The binder covers a mostly helical face of its target, an extracellular CFEM domain-containing membrane protein from Teratosphaeria. Nonpolar side chains line the middle of this face, with polar and acidic groups around them and a short strand and loop at one edge.

Target sequence: MYHSATTLLLTALAAVTGVQADYATQCVTTHPLLYAMIENFCAKSDMVCPSNYCDTGIDANGFWIGIQANCNPPKWIPTEWCLSQMHEVCAKADSQGNMRETFDMCQTFVTWNVKTVP

Starting binder, 64 residues: NSHILTIEETREHLAFFAQTLKDYKKEELASGGGLTPQAIEILENAVEILERKIEVQEKLEAAQ

In silico complex, binder last:
């Protein structure tokens, strides 16, 4: 394996400053299980919310992710938009992993820790 | 653009998950207590998803 000062600097910048300016890297470094859950959830093609899939979400190890929507009519969510919006929510999550954010007026993307008191 | 990983970032995420999974499996053998089997499966699936993304990106770059 070959490591140079340039490679080390780029890795350090990505880990420390959020200079990568993407939520996916922030999500994986602070909440790796949520990141993995998001990759699994968003792998579904042709996702439409509201739907049973979006409401059910993924539940693992005391965490839940999903999309709570009241869009009328139901709206298609391309995989890339599922990823970008879920990564943003994950990156902005508190230390317990809780966050929700509403996009497009009617779609609320959620990360949730079941140990958090409602 | 900000939601699309570079191939290098994807490789870093894969390396992170591979190490994370190894640590979790070691912990599970030692104490039986870190993560549920479902959570380990989710981590394993994420590794496979990231491997596919790298494969696709490598094919795209080779086609240039």
């Amino acid at each position: 394996m070959y490591h140079s000062a340039t490679t080390l600097l780029l890795t350090a910048l990505a880990a420390v400053t959020g200079v990568q300016a993407d939520y996916a890297t922030q999500c994986v470094t602070t909440h790796p299980l949520l990141y993995a859950m998001i990759e699994n959830f968003c792998a579904k093609s042709d996702m439409v919310c509201p739907s049973n899939y979006c409401d059910t979400g993924i539940d693992a190890n005391g965490f839940w992710i999903g999309i709570q929507a009241n869009c009328n009519p139901p709206k298609w969510i391309p995989t890339e938009w599922c990823l970008s919006q879920m990564h943003e929510v994950c990156a902005k999550a508190d230390s317990q992993g809780n966050m929700r954010e509403t996009f497009d007026m009617c779609q609320t993307f959620v990360t949730w820790n079941v140990k958090t008191v409602p | 653009n900000s939601h699309i990983l570079t191939i290098e970032e994807t490789r870093e995420h894969l390396a992170f998950f591979a190490q994370t999974l190894k640590d979790y499996k070691k912990e599970e053998l030692a104490s039986g207590g870190g993560l549920t089997p479902q959570a380990i499966e989710i981590l394993e699936n994420a590794v496979e998803i990231l491997e596919r993304k790298i494969e696709v990106q490598e094919k795209l770059e080779a086609a240039q």

The binder meets this surface with an N-terminal loop and two helices. All structures and outcomes here are computed predictions, and none is a measurement. Each variant carries one or more swaps in the binder and is compared with the reference, the best design so far.

## Variant 1: Leu5Glu + Ala39Ile + Ile42Val

Binder Leu5, in the N-terminal loop, rests on target Ala24. In the second helix, Ala39 meets target Asn61, and Ile42 lies against target Ala36 and Met37, with a backbone hydrogen bond to Asn40. The predicted interface is far worse than the reference's. No reliable pose emerges, and the added charge, the bulk at 39 or the shortening at 42 could each be responsible.

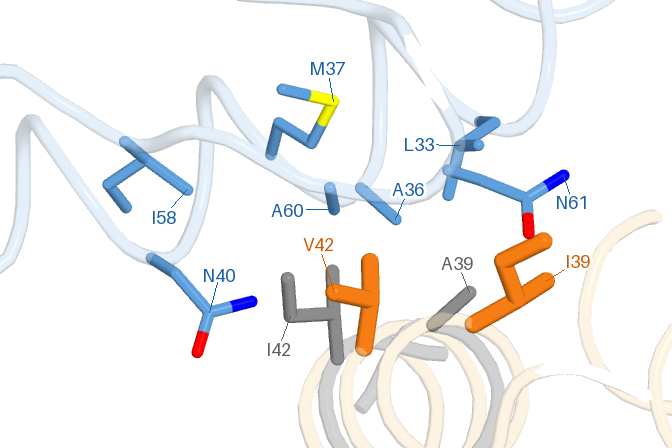
Ile42Val and Ala39Ile overlaid on the reference pose near target Ala36, Met37 and Asn61, with old side chains gray, new ones orange and target residues blue. These views use one predicted model apiece and draw its polar contacts as dashes; the text follows the consensus of the predictions, so the two can differ.

## Variant 2: His3Ser

Binder His3, in the loop, leans on target Ser84. With His3Ser, predicted affinity falls. Serine still touches Ser84, but probably offers it less surface than the imidazole ring does.

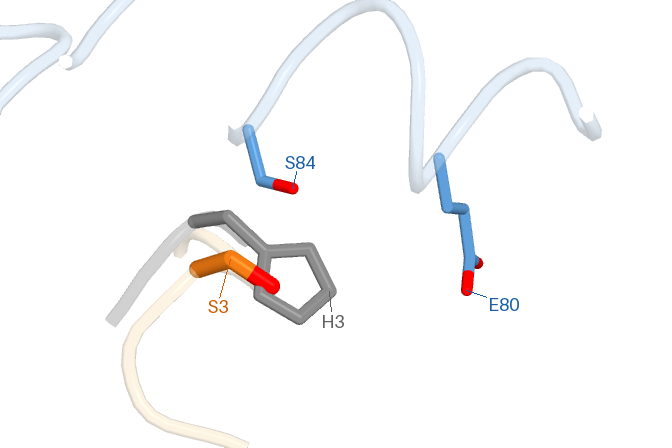
His3Ser beside target Glu80 and Ser84.

## Variant 3: Ser2Glu

Binder Ser2 sits against target Asp22. The computed call on Ser2Glu is much worse. The binder finds no dependable placement. Charge repulsion is a plausible cause, since binder Glu9 already lies near that aspartate.

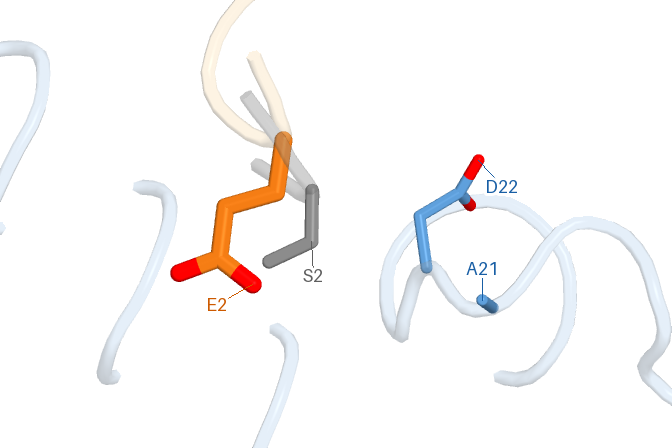
Ser2Glu overlaid on the reference pose near target Ala21 and Asp22.

## Variant 4: Leu5Asn

Binder Leu5 makes a nonpolar contact with target Ala24. The expected effect of Leu5Asn is that binding gets neither stronger nor weaker. Asn5 hydrogen-bonds to target Asp22, while binder His3 leaves target Ser84 and binder His13 loses its bond to target Tyr35. Gain and losses may roughly cancel, and the reference keeps leucine.

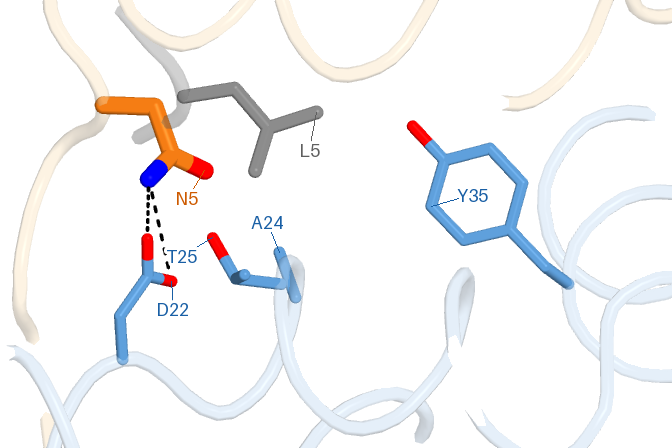
Leu5Asn near target Asp22 and Ala24.

## Variant 5: Phe16Lys + Phe17His + Ala46Gly

In the binder's first helix, Phe16 touches target Val28, and Phe17 spans target Val28, Pro32 and Ala36. Binder Ala46 reaches that same alanine from the second helix. This variant is predicted to hold the target far less well than the reference. Its position is unresolved. All three swaps remove nonpolar surface from the central patch, and glycine may also loosen the helix.

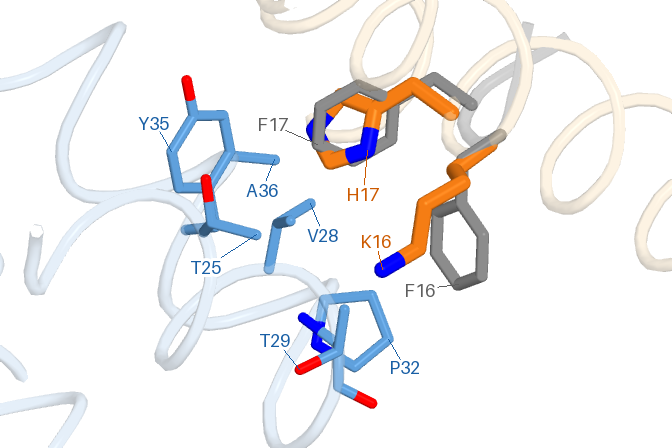
Phe17His and Phe16Lys overlaid on the reference pose near target Val28 and Pro32.

## Variant 6: Phe17Tyr

The ring of binder Phe17 covers target Val28, Pro32 and Ala36. With tyrosine there, the modelled interface is far poorer than the reference's, and no credible complex forms. The only addition is a hydroxyl, which may lack room or a hydrogen-bond partner in this nonpolar setting.

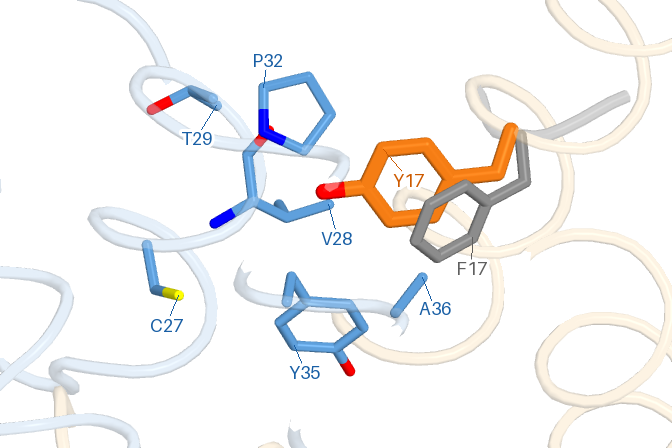
Phe17Tyr overlaid on the reference pose near target Val28, Pro32 and Ala36.

## Variant 7: Phe16Leu + Ile42Leu + Lys53His

Binder Phe16 contacts target Val28, Ile42 contacts target Ala36, Met37 and Asn40, and Lys53, in the second helix, forms a salt bridge with target Glu39. Predicted affinity drops sharply, and the pose becomes uncertain. Histidine, shorter and mostly neutral, would replace lysine poorly, though the two leucines also reshape the packing.

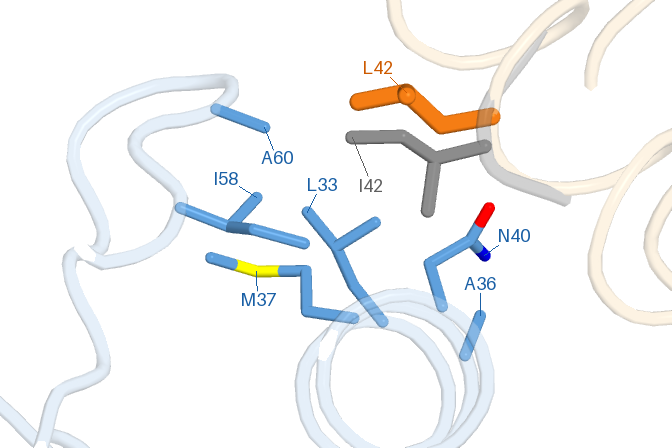
Ile42Leu overlaid on the reference pose near target Ala36, Met37 and Asn40.

## Variant 8: Phe17Tyr + Leu43Glu + Lys53Thr

Binder Phe17 occupies the central patch, Leu43 in the second helix meets target Leu33, and Lys53 pairs with target Glu39. The prediction is much worse, with no settled arrangement. Phe17Tyr is damaging alone, so any further cost of a charge beside Leu33 or a missing salt bridge is hidden.

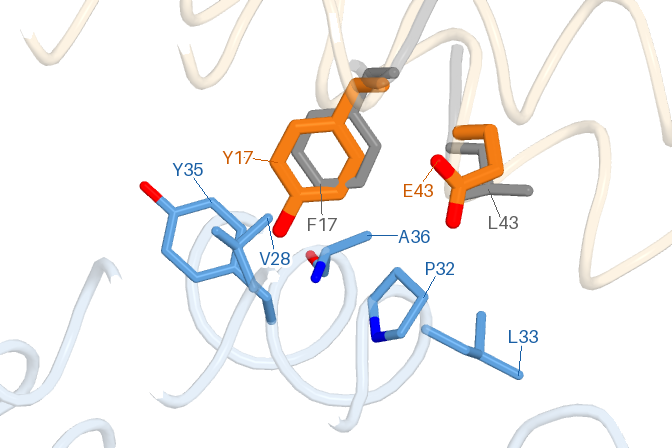
Phe17Tyr and Leu43Glu overlaid on the reference pose near target Pro32 and Leu33.

## Variant 9: His3Leu

Binder His3 is the loop's contact with target Ser84. The expected effect of His3Leu is far weaker binding, and the binder cannot be placed with confidence. Since serine also falls short here, size alone seems insufficient; histidine's flat, polar ring may suit this edge better than either.

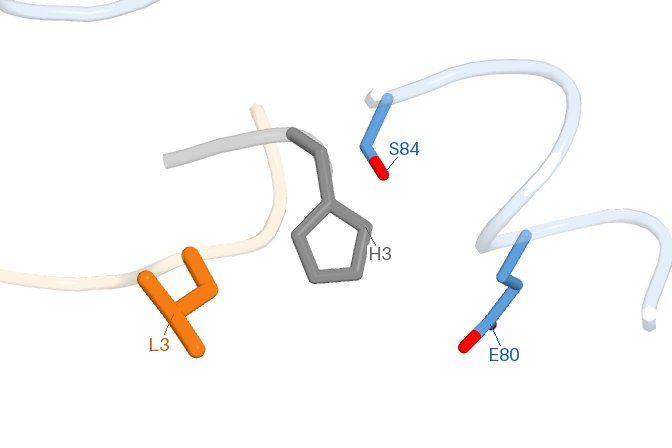
His3Leu overlaid on the reference pose near target Glu80 and Ser84.

## Variant 10: Ser2Pro

Binder Ser2 lies next to target Asp22. The binder bearing Ser2Pro is predicted to grip the target better, and becomes the reference. Pro2 rests on target Glu80 and Trp81 instead, and binder His3 gives up its packing on target Ser84. Farther off, binder Thr36 gains a hydrogen bond to target Asn61, and binder Asn45 settles against target Asn40. Proline restricts the backbone, which may steady the loop in its new position.

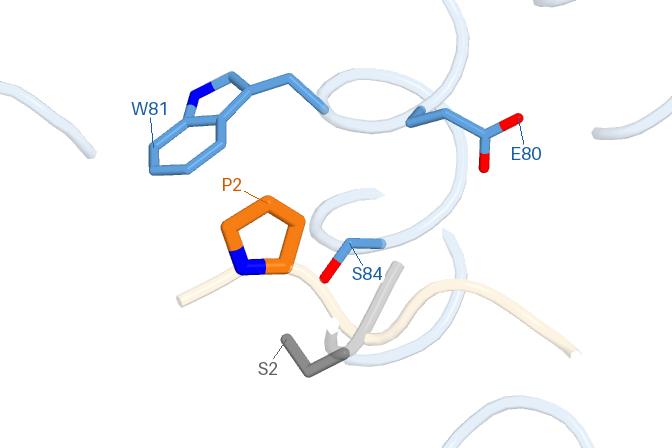
Ser2Pro near target Glu80 and Trp81, with the old binder overlaid on the new pose.

## Variant 11: Pro2Phe + Phe17Met + Ile42Leu

Binder Pro2 touches target Glu80 and Trp81, Phe17 covers the central patch, and Ile42 sits on target Ala36 and Met37. The computed interface is far inferior to the reference's, without a trustworthy pose. All three positions stay nonpolar, so shape or rigidity probably matters, though it is unclear where.

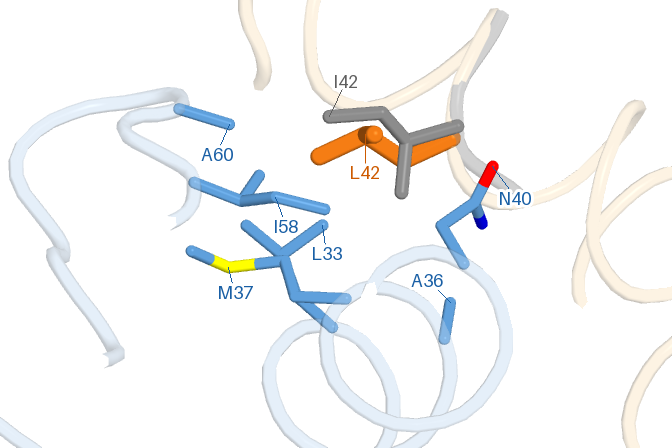
Ile42Leu overlaid on the reference pose near target Leu33, Ala36 and Met37.

## Variant 12: Phe16Arg + Ala39Leu + Lys53Ile

Binder Phe16 now contacts target Val28 and Thr29, Ala39 meets target Asn61, and Lys53 bridges to target Glu39. With these swaps, modelled affinity falls steeply and no clear binding mode remains. A charge beside valine, crowding at Asn61 and loss of the ion pair are all candidate causes.

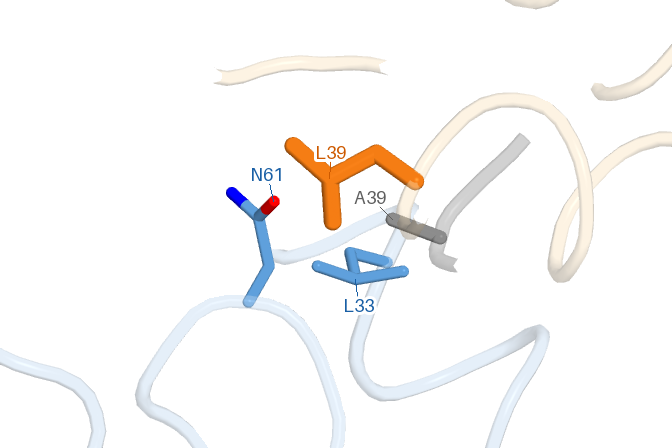
Ala39Leu overlaid on the reference pose near target Leu33 and Asn61.

## Variant 13: His13Asn + Thr20Met + Ala46Tyr

In the first helix, binder His13 lies against target Ala24, Thr25 and Val28 and hydrogen-bonds to Thr25 and Tyr35. Binder Thr20 touches target Pro32, and binder Ala46 touches target Ala36. The computed verdict is much worse, with the placement in doubt. Asparagine may not reproduce histidine's contacts, and the two larger side chains may push the helices off the target.

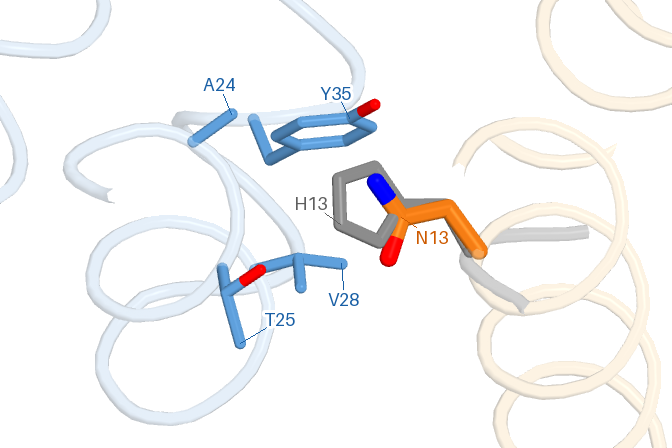
His13Asn overlaid on the reference pose near target Thr25, Val28 and Tyr35.

## Variant 14: Tyr24His + Asn45Gln + Lys53Gln

Binder Tyr24, in the first helix, only grazes target Pro32. In the second, Asn45 hydrogen-bonds to target Asn40 and Lys53 pairs with target Glu39. Binding is expected to become much weaker, and no firm pose is found. Glutamine may be too long at 45 and lacks the charge at 53, but neither effect is isolated.

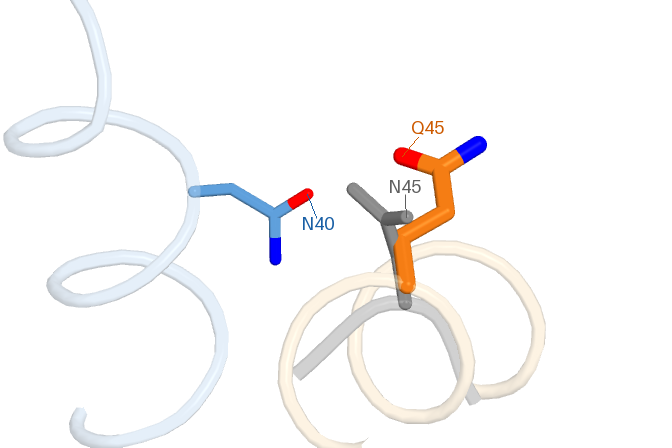
Asn45Gln overlaid on the reference pose beside target Asn40.

## Variant 15: His3Asn + Phe17Met + Ile42Val

Binder His3 has a backbone hydrogen bond with target Ser84, while Phe17 and Ile42 both reach target Ala36 and its neighbors. This binder is predicted to stick far less well than the reference, and has no convincing pose. Flexible methionine and shorter valine may fill the nonpolar face poorly, although the loop swap could also contribute.

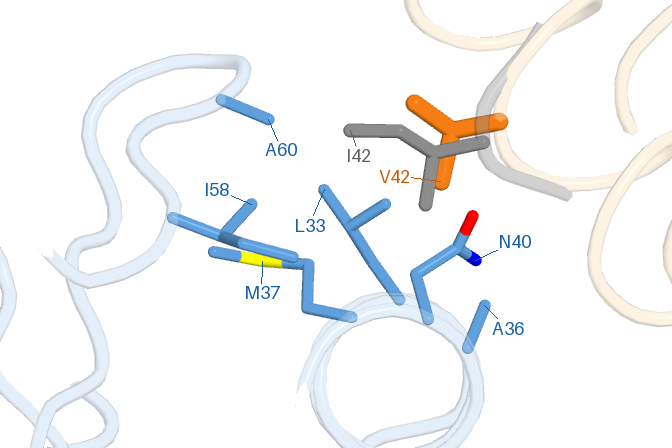
Ile42Val overlaid on the reference pose near target Ala36, Met37 and Asn40.

## Variant 16: Ile4Val + Leu5Met + Phe17Ile

Binder Ile4 brushes target Glu80, Leu5 rests on target Ala24, and Phe17 covers target Val28, Pro32 and Ala36. The predicted interface is better than the reference's, and all three swaps are carried forward.

Val4 makes no lasting target contact, and Met5 only skims target Ala24 and Tyr35. Ile17 keeps target Val28 and Pro32 and exchanges Ala36 for Tyr35, while binder Gly34 and Thr36 lose their hydrogen bonds to target Asn61. Compact, branched isoleucine may fit the patch more snugly, but the gain belongs to the three swaps together.

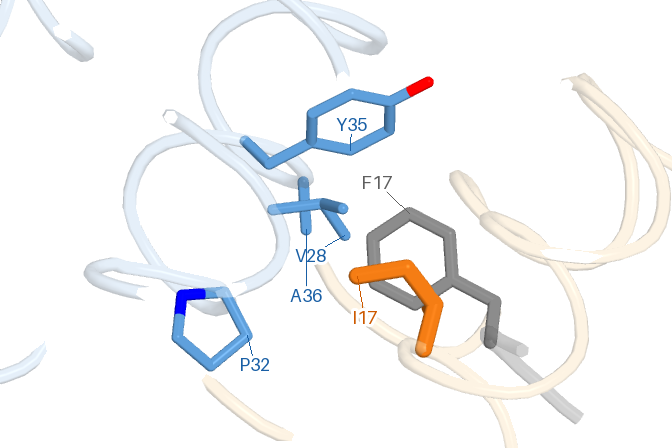
Phe17Ile among target Val28, Pro32, Tyr35 and Ala36.

## Variant 17: Pro2Ser

Binder Pro2 lies against target Glu80. With serine restored, predicted affinity falls a long way and the pose is no longer secure. This agrees with variant 10 and suggests that proline's rigid ring helps position the loop.

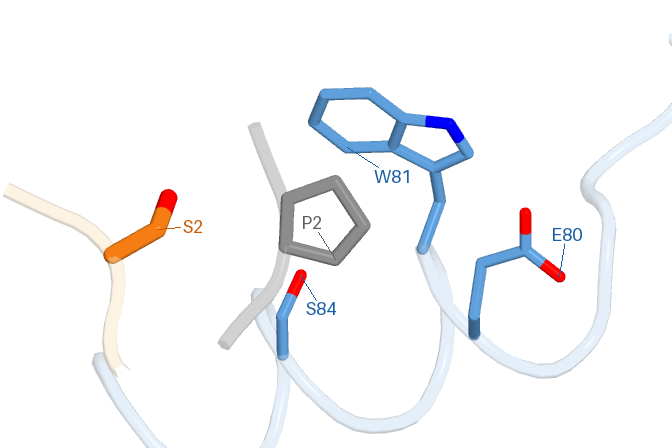
Pro2Ser overlaid on the reference pose near target Glu80, Trp81 and Ser84.

## Variant 18: His13Leu + Phe16Arg + Glu27Lys

Binder His13 hydrogen-bonds to target Thr25 and Tyr35 and also touches Ala24 and Val28. Binder Phe16 covers target Val28 and Thr29, while Glu27, in the same helix, has no persistent partner on the target. The computed call is far worse, with no reliable complex. Leucine cannot make histidine's hydrogen bonds, and arginine brings charge to a nonpolar contact, though the swaps cannot be judged separately.

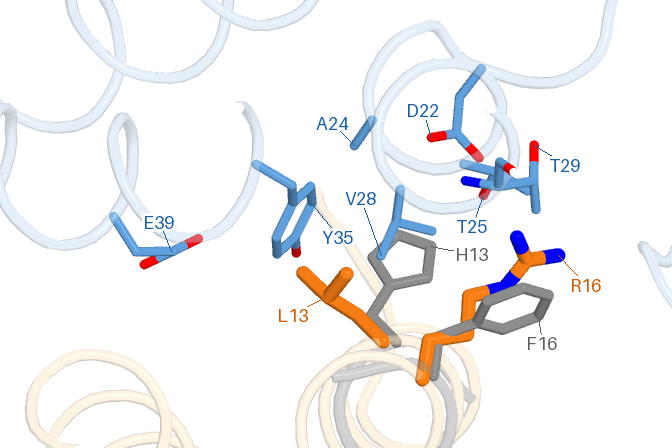
His13Leu and Phe16Arg overlaid on the reference pose near target Thr25, Val28 and Tyr35.

## What the target asks of a binder

The best design is variant 16, carrying Ser2Pro + Ile4Val + Leu5Met + Phe17Ile. Its interface is modelled with confidence and predicted to be far better than the starting one.

Final binder: NPHVMTIEETREHLAFIAQTLKDYKKEELASGGGLTPQAIEILENAVEILERKIEVQEKLEAAQ

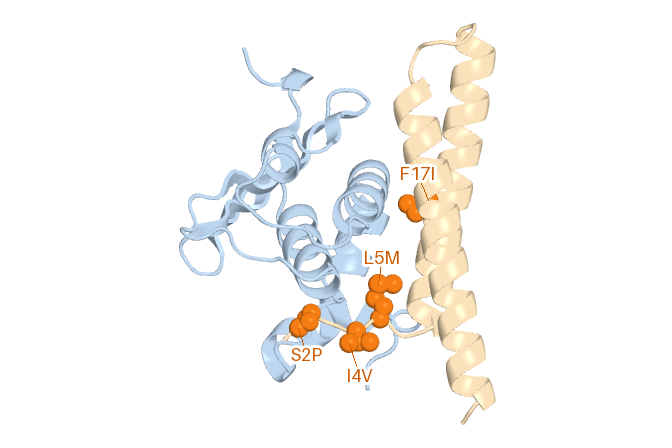
The whole final complex, with the target pale blue, the binder pale orange and side chains that differ from the start as orange spheres.

The predictions favor nonpolar cover for target Val28, Pro32, Leu33, Tyr35, Ala36 and Met37, supplied by binder Phe16, Ile17, Ile42, Leu43 and Leu50, with small alanines at 39 and 46. Around this core, binder His13 hydrogen-bonds to target Thr25 and Tyr35, Gln38 to the backbone of target Asp59, and Asn45 to target Asn40, while binder Lys53 pairs with target Glu39. Support for these residues comes mostly from modelled contacts and combined swaps, so their individual worth is uncertain.

The single swaps speak more clearly. They favor proline at binder position 2, against target Glu80, and histidine over serine or leucine at 3, while position 5 accepts a neutral polar residue. The predictions advise against glutamate at 2 and tyrosine at 17 and, less firmly, against charges in the nonpolar center, bulk at 39 or 46, and replacing His13, Ile42 or Lys53.